How can a binder grip a surface where greasy side chains alternate with groups that need hydrogen-bond partners? This site on the Knr4/Smi1-like domain-containing protein from Actinomycetes mixes leucines, valines and tyrosines with glutamines, glutamates and exposed loop backbone. Burying the hydrophobic parts pays, but stripping water from their polar neighbours has a cost.

The target sequence is: MYKCMRARPLRSGSVSGHSSPLPHRNCATFADDGETAYAGSSGRRMLTMVDPVDAAELLIALVRENEDIANHGDGCDEAALAVVEDQLGRPLPPSYRRLIEEFGTWDLAGQEFLGVYRGEAPGGAVLGSGVETLVARAQYGLPADLVITALDGAGGLVVLDAAAPWGRGEYPVLGWTPGTTGRDLPRLADDFGNYALWASRRAVARRRGLAPSDL

The starting binder, a nanobody, is: QVQLQESGGGLVQPGGSLRLSCAASGDTSNIIGVGWYRQAPGHQRELVAVKNSRFFTLYTESVKGRFTISRDNARKMVYLQMNSLKPEDTAVYYCNAVRLYGTPDVTGVDNYWGQGTQVTVSS

This is the structural model for those sequences.
Amino acid sequence: MYKCMRARPLRSGSVSGHSSPLPHRNCATFADDGETAYAGSSGRRMLTMVDPVDAAELLIALVRENEDIANHGDGCDEAALAVVEDQLGRPLPPSYRRLIEEFGTWDLAGQEFLGVYRGEAPGGAVLGSGVETLVARAQYGLPADLVITALDGAGGLVVLDAAAPWGRGEYPVLGWTPGTTGRDLPRLADDFGNYALWASRRAVARRRGLAPSDL
Amino acid sequence: QVQLQESGGGLVQPGGSLRLSCAASGDTSNIIGVGWYRQAPGHQRELVAVKNSRFFTLYTESVKGRFTISRDNARKMVYLQMNSLKPEDTAVYYCNAVRLYGTPDVTGVDNYWGQGTQVTVSS
């Protein structure tokens, strides 16, 4: 049985996106403080991994506690999930799947995640990570093993490395910028659940003038 | 089928501006993304700018702040405003459109390309 552990937060490094392309909402600008990653000692930060699906459950709770600064759907059905996995040619990782099942597509404090949803177009096309990944492969040369989950707010993408499944089918989370080639992509997290929880806690804390550890 | 026709290329001095246009015709429903690419002699075709209906607009690093892609869906037009042009911008510029295929269970995308328009920036 997996357990969530309370992580002891440290200041995080590097950028996470904001400036969502979703219009018509009072999205807060999310600015990353850009700070030294904690390494080499026994101490741990919010980037220290808990079970990925437990991290997803914590994010679900965070969204539910902050509905005034969130937008989300009501989840999606198994048929839509199957369509997305066919679009990607890969299974969705369990932590991402859990969040999609709860919300479909969502944003919290300006941090937007593509998820899976049905569009307003005739027939209700299945959109989100699947279609955006297909488009990115065709338009900007996204490698076939990468799956888009979010924008980073600076012209880059938050992607899953589906070539490197681990645990119960989680994928590492990388940064990807169109026009960049090679394998030296920045690693943002070991799995989607922990990445999304970390990014969302930072976004909420900044919006509300709190430290991420207070969430 | 989607047909794309570029126009607006030409000769311009360094520091000058051009606006490229691309007219789309045919089955333009379900076009989800548009873009501009360029190819200089002896080089591979490279991305210049892409614009997605819901996602974001991306530019190659060398044109950020100087070029702007835009789309007019009512007129079925795609534009590339090119300012502060440099000799290294000299290339054939190609319009691109990406259309969803297999709706509602989208199974892929189709890429469409124009025939290109020459942009020459004299030093």

Numbering runs sequentially along each chain, without an antibody scheme, and CDR1 to CDR3 are the nanobody's binding loops. Nothing here comes from an experiment: structures and effects on binding are all computed. Each design is made from, and compared with, the best design so far.

What does V106D do? In the binder's CDR3, Val106 rests against target Val131, and its backbone hydrogen-bonds to target Gln87.

Result: The mutation is predicted to be neutral and is not kept. Asp106 finds no lasting partner, and the binder shifts. New CDR2 contacts, including a hydrogen bond from Asn52 to target Gln139, may offset the losses.

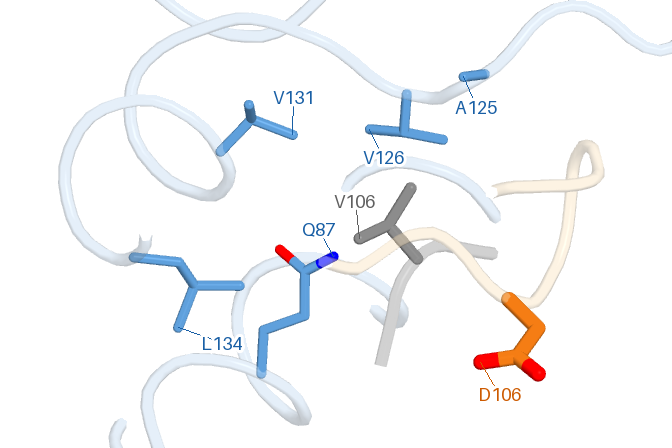
V106D is shown with the old side chain gray, the new one orange, and target residues, including Gln87 and Val131, blue. Only one of the repeated predictions is pictured each time, with dashes for its possible hydrogen bonds; some don't hold up in repeat predictions, and the text doesn't count them.

How does G33L/G35S/F55Y/T103S fare? Both CDR1 glycines graze target Gln139, Phe55 in CDR2 lies against target Leu114, and Thr103 in CDR3 has no regular partner.

Result: This design is predicted to be strongly deleterious, and the binder cannot be placed reliably. Larger residues replacing the glycines may crowd target Gln139, but no single mutation can be blamed.

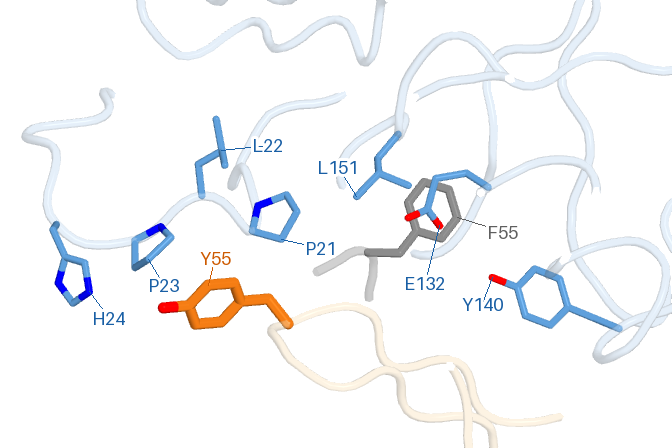
F55Y is overlaid on the earlier pose, near target Glu132, Tyr140 and Leu151.

What follows from N52K, at a CDR2 asparagine that hydrogen-bonds to target Glu132?

Result: Lysine is predicted to be strongly deleterious, leaving no trustworthy complex. Although its charge complements glutamate, it is probably too long for this space.

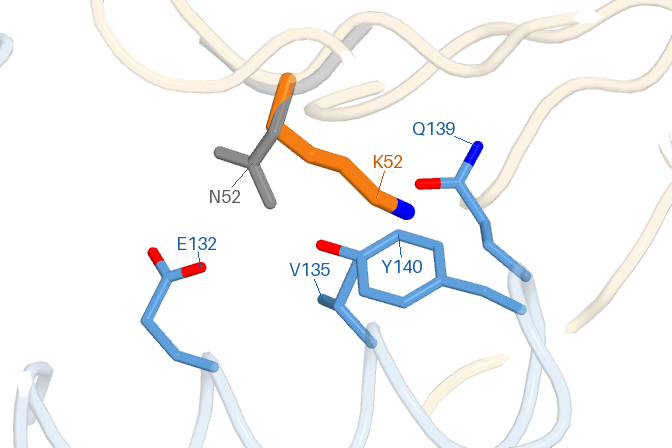
N52K is overlaid on the earlier pose, among target Glu132, Val135, Gln139 and Tyr140.

What about I32M/R54I/F55W/V109M, which spans all three loops? Binder Ile32 brushes target Val135, Arg54 leans on and hydrogen-bonds to target Tyr117, Phe55 meets target Leu114, and Val109 meets target Leu134.

Result: The combination is predicted to be deleterious. Both methionines reach target Val135, and Trp55 adds contact with target Leu151 and a hydrogen bond to target Glu132. Ile54, however, gives up target Tyr117, a loss that may outweigh the extra packing.

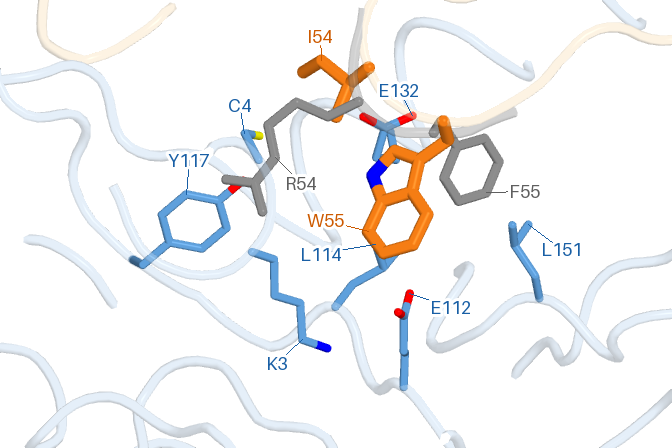
F55W and R54I appear with target Leu114, Tyr117, Glu132 and Leu151.

What happens with V106S, which replaces the CDR3 valine contacting target Gln87 and Val131 with a small polar residue?

Result: Serine is predicted to be beneficial and is carried forward. It only skims target Val83, but the binder moves: Arg54 forms a salt bridge with target Glu132, and Phe56 reaches target Gly155. The gain seems to come from this repositioning. Aspartate also moves the binder, but its charge may cancel the advantage.

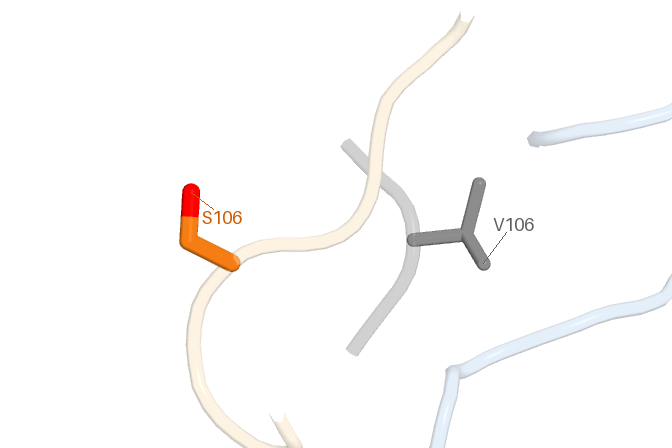
V106S is shown with the old binder laid onto the new pose.

Does I32L matter? In the best design so far, this CDR1 isoleucine sits against Val135 on a target helix.

Result: The swap is predicted to be beneficial, and Leu32 joins Ser106. It touches the same valine, while binder Arg54 loses its salt bridge to target Glu132. The contacts do not explain the gain.

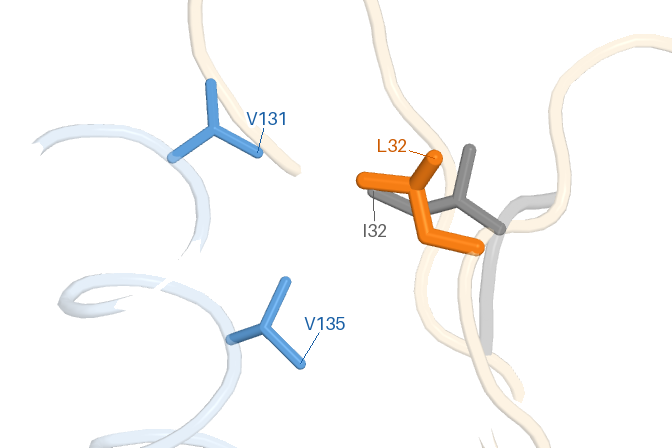
I32L appears beside target Val131 and Val135.

What is the effect of F55G? In the current pose, this CDR2 ring contacts target Glu132, Tyr140, Ile148, Leu151 and Leu157.

Result: Removing the ring is predicted to be deleterious. Gly55 holds nothing steadily, and binder Arg54 comes away from target Glu132. A largely hydrophobic patch is probably left poorly covered.

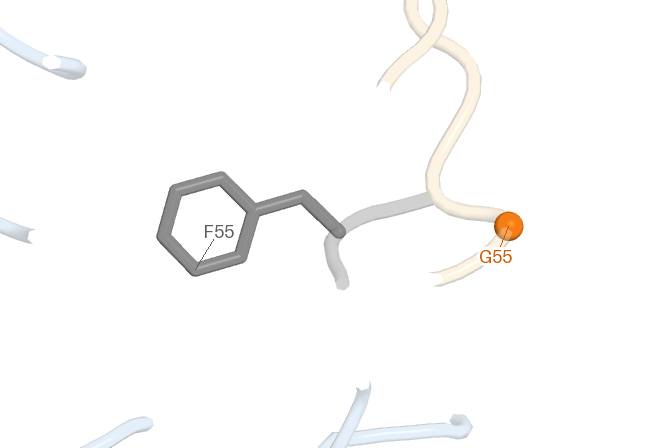
F55G is shown with the old binder laid onto the new pose.

How does R54V/F55G/P104G/T107V compare? Beside the Phe55 ring, binder Arg54 now forms a salt bridge with target Glu112. In CDR3, the backbone of Pro104 hydrogen-bonds to target Arg118, while Thr107 bonds to target Gln87 and the backbone of target Val126.

Result: Together these are predicted to be strongly deleterious. The binder shifts, and Gly104 finds backbone partners in target Gly123 and Val126. Val54 cannot keep the salt bridge, Gly55 has no stable contact, and Val107 loses the threonine's bond to target Val126. Weakening two loops at once is the likely cause.

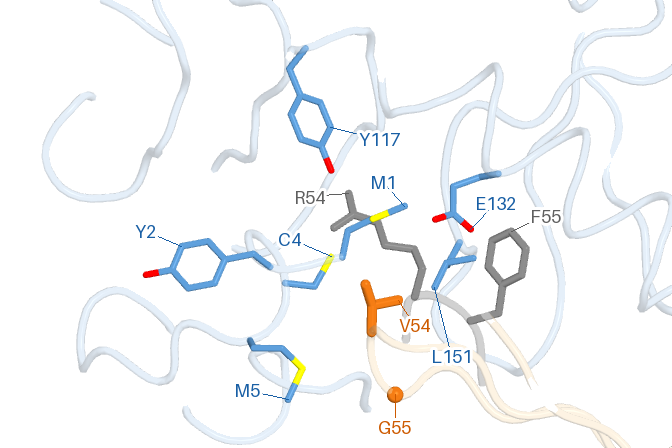
R54V and F55G are drawn with target Met1, Tyr117, Glu132 and Leu151.

What does F55R do, putting a positive charge where the ring meets target Glu132, Tyr140 and their aliphatic neighbours?

Result: Arginine is predicted to be strongly deleterious. It makes only glancing contacts, including with target Glu112 and Leu151, and binder Thr107 loses its bond to target Gln87. This mostly nonpolar patch apparently tolerates a charge less well than a gap.

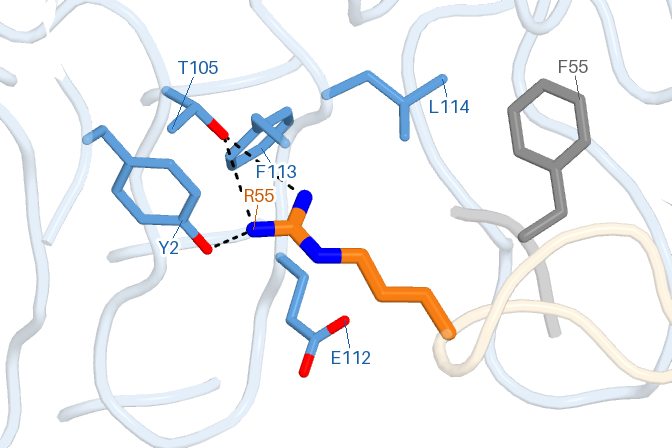
F55R appears near target Glu112, Phe113 and Leu114, with the old binder laid onto the new pose.

How does the interface respond to T107K? This CDR3 threonine lies along target Ala125 and Val126, hydrogen-bonding to the latter's backbone and, through its own backbone, to target Gln87.

Result: The mutation is predicted to be deleterious. Lys107 trades those contacts for a salt bridge with target Asp86, and binder Leu100 and Pro104 lose contacts too. An ion pair seems a poor substitute for a close fit between loops.

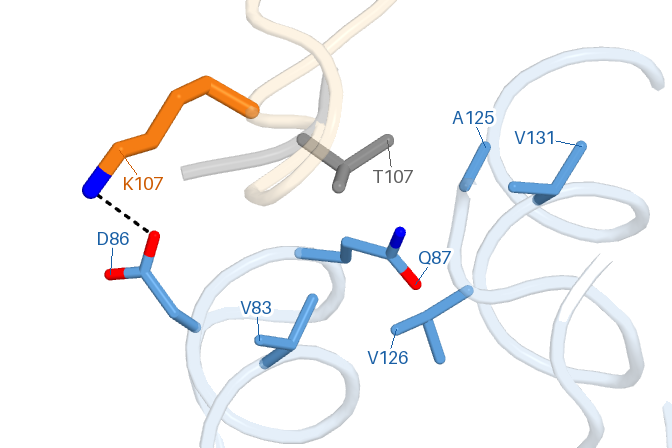
T107K is shown with target Asp86, Gln87, Ala125 and Val126.

And T107V, which keeps the threonine's shape beside target Val126 but exchanges its hydroxyl for a methyl?

Result: Valine is predicted to be strongly deleterious. It merely rests on target Gln87, with both hydrogen bonds gone, and binder Leu100 leaves target Leu127. Together with lysine, this suggests that the hydroxyl pins CDR3 to the target loop.

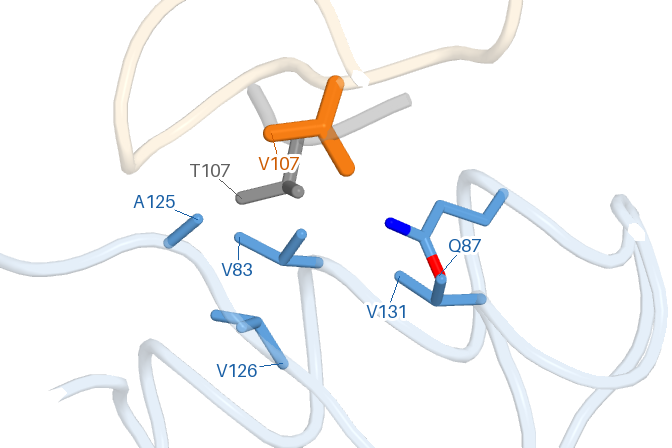
T107V is shown with target Gln87, Ala125 and Val126.

What comes of N52L? At this stage, binder Asn52 only lightly contacts target Val135, Gln139 and Tyr140.

Result: Leucine is predicted to be strongly deleterious, and no dependable pose emerges. Since lysine also fails here, the position probably needs a side chain that is both compact and polar.

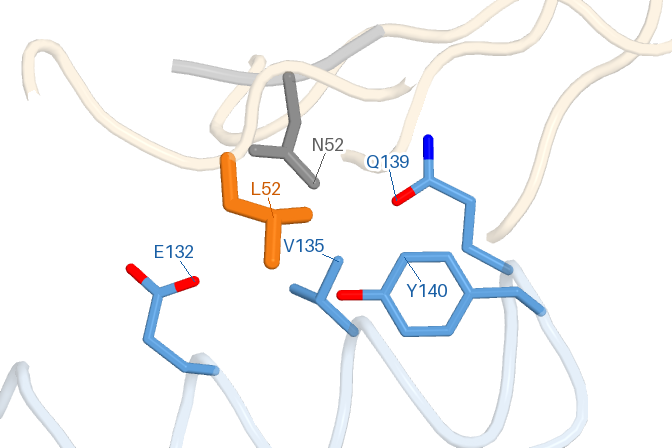
N52L sits among target Glu132, Val135, Gln139 and Tyr140.

Where does G33S/F55G/L58F/N111P lead? Gly33 in CDR1 grazes target Gln139, and Asn111 in CDR3 grazes target Ala138. In CDR2, Phe55 covers the patch around target Leu151, and Leu58 touches target Tyr140 and Pro178.

Result: This design is predicted to be strongly beneficial, and all four mutations are carried forward. Ser33 hydrogen-bonds to target Gln139, Phe58 lies against target Thr177 and Pro178, and Pro111 settles on target Ala138. Gly55 contributes little contact, but binder Phe56 now reaches target Tyr140 and Asn52 bonds to target Glu132. Neighbours taking over the lost ring's partners may explain why F55G, deleterious alone, is accommodated here.

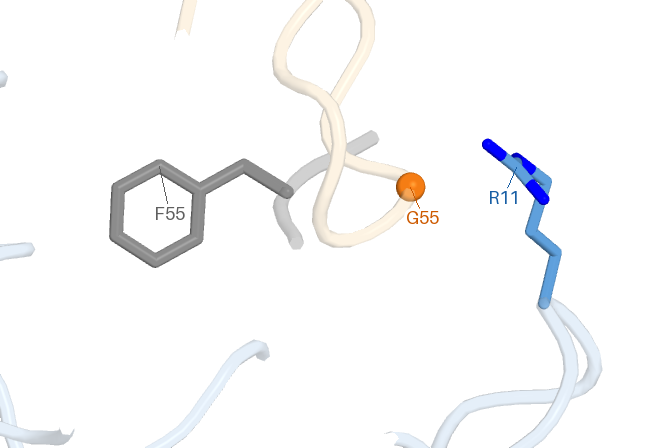
F55G appears near target Arg11, with the old binder laid onto the new pose.

What if F58L restores leucine where the binder's ring meets target Thr177 and Pro178?

Result: The reversal is predicted to be strongly deleterious. Leu58 touches target Tyr140 and Pro178 but misses Thr177, and binder Asn52, Arg54 and Phe56 all lose contacts. This isolates Phe58 as important in this background, perhaps because its flat ring against the proline steadies CDR2.

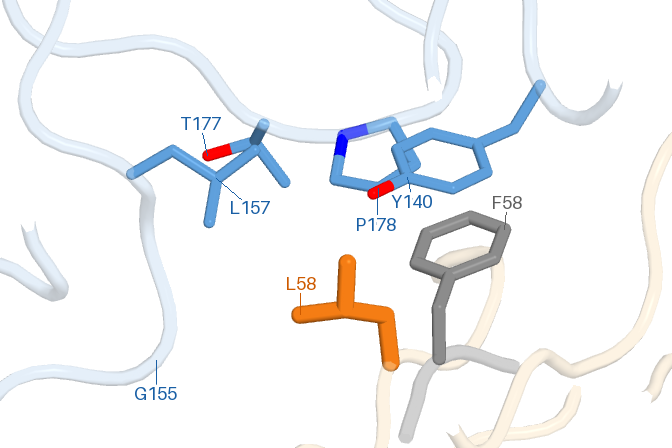
F58L is drawn with target Tyr140, Thr177 and Pro178.

What is the effect of R99V, at a CDR3 arginine with no persistent target contact?

Result: The change is predicted to be neutral, and arginine stays. Val99 has no partner either, which probably explains the tolerance. Binder Arg54 gains target Leu114, while Pro111 loses target Ala138.

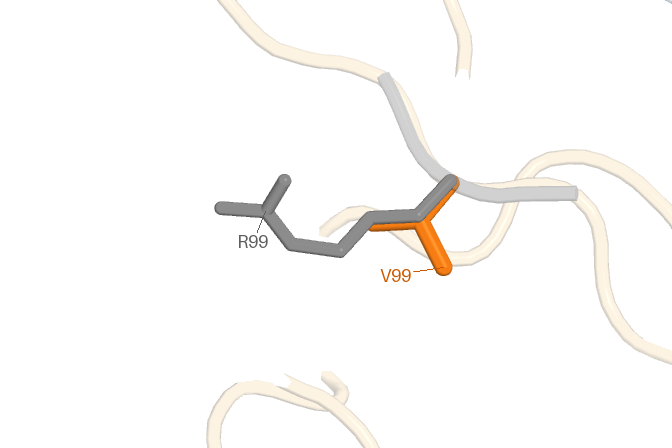
R99V is shown with no target residue near enough to draw.

How does G35D/R54G/L100Y/P104D turn out? Binder Gly35 skims target Gln139, and Arg54 engages target Glu112, Tyr117 and Glu132. In CDR3, Leu100 contacts target Leu127 and Val131, and Pro104 contacts target Arg118 and Gly124.

Result: The set is predicted to be strongly deleterious, with no credible placement of the binder. Removing an arginine near target glutamates while adding acids is a plausible cause, though the individual effects cannot be separated.

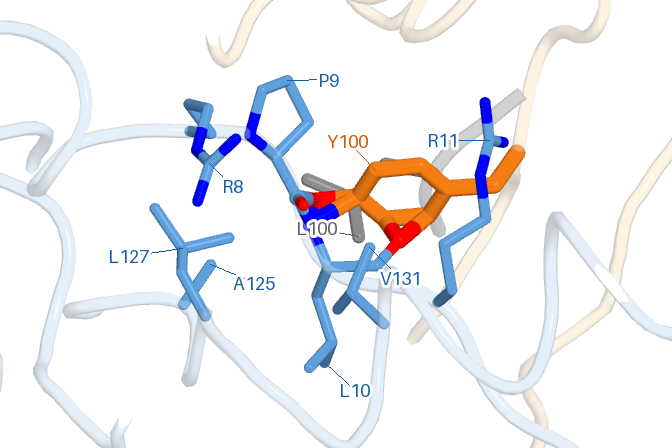
L100Y appears with target Ala125, Leu127 and Val131.

What happens under L32N/V34I/F56P/F58Y? In CDR1, Leu32 rests on target Val135 and Val34 brushes target Gln139. In CDR2, Phe56 spans target Tyr140, Leu151, Gly155, Leu157 and Pro178, and Phe58 covers target Thr177 and Pro178.

Result: These mutations are predicted to be strongly deleterious. Tyr58 gains a hydrogen bond to the backbone of target Pro178 and Ile34 changes little, but Asn32 makes only faint contact and Pro56 keeps only target Leu151. Lost hydrophobic packing probably dominates.

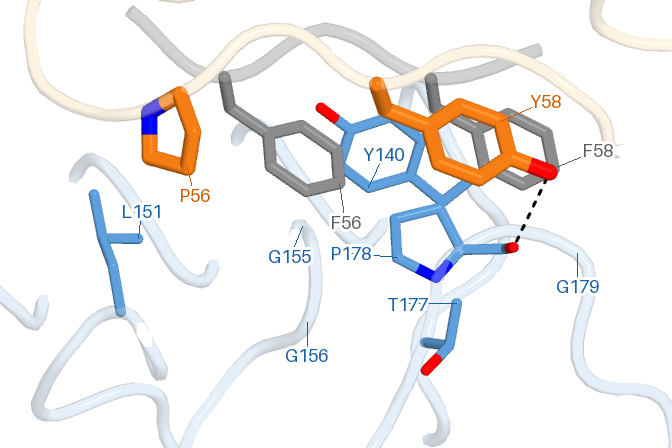
F56P and F58Y are shown with target Tyr140, Leu151, Thr177 and Pro178.

What does R54F/F56N/V109Q/P111S do? Binder Arg54 pairs with target Glu112, Phe56 covers the patch around target Leu151, Val109 meets target Leu134 and Val135, and Pro111 meets target Ala138.

Result: The design is predicted to be strongly deleterious, and its pose is too uncertain to interpret. It probably mismatches the surface both ways, putting polar groups on hydrophobic patches and a nonpolar ring beside acids.

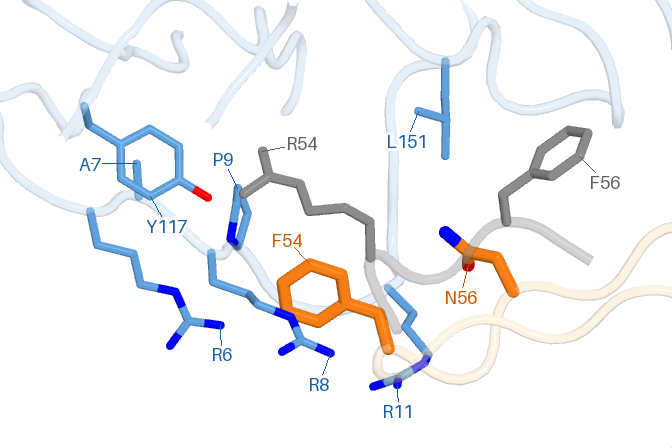
R54F and F56N are overlaid on the earlier pose, near target Tyr117 and Leu151.

The best design overall carries I32L/G33S/F55G/L58F/V106S/N111P. It has a confidently modelled interface and is predicted to be a large improvement on the start.

Its sequence is: QVQLQESGGGLVQPGGSLRLSCAASGDTSNILSVGWYRQAPGHQRELVAVKNSRGFTFYTESVKGRFTISRDNARKMVYLQMNSLKPEDTAVYYCNAVRLYGTPDSTGVDPYWGQGTQVTVSS

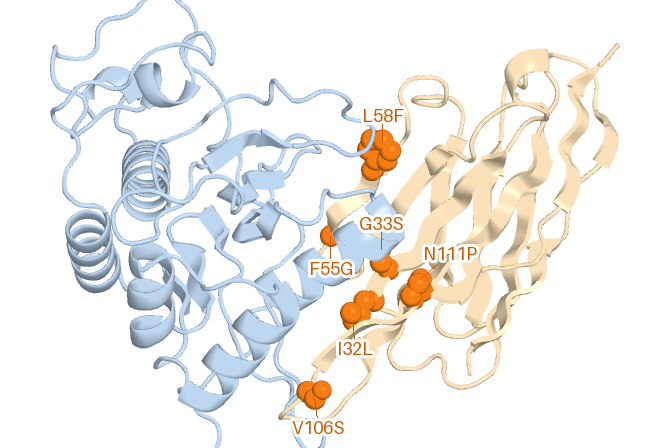
The final complex shows the target in pale blue and the binder in pale orange, with mutated side chains as orange spheres.

What, then, does this target want from a binder? The predictions favor aromatic rings at binder positions 56 and 58, covering target Tyr140, Leu151, Leu157, Thr177 and Pro178, with the most direct evidence for Phe58. Glycine at binder position 55 succeeds only alongside Ser33, Phe58 and Pro111. Nonpolar side chains at binder positions 32, 98, 100, 109 and 111 line the target helix from Val131 to Ala138.

Around this packing, the predictions favor closely fitted polar groups. Binder Asn52 bonds to target Glu132 and Tyr140, and Thr107 to the backbone of target Val126, and neither accepts the replacements tried. Binder Ser33, Tyr37 and Asn96 all bond to target Gln139. Arg54 serves target Glu112 and Tyr117, although it is never mutated alone. At binder position 106, a small, uncharged serine is preferred.

The predictions disfavor lysine or leucine at binder position 52, arginine at 55, and loss of the hydroxyl at 107. Less certainly, since the evidence comes from combined mutations, they also disfavor enlarging binder Gly35 or giving up Arg54 or Phe56.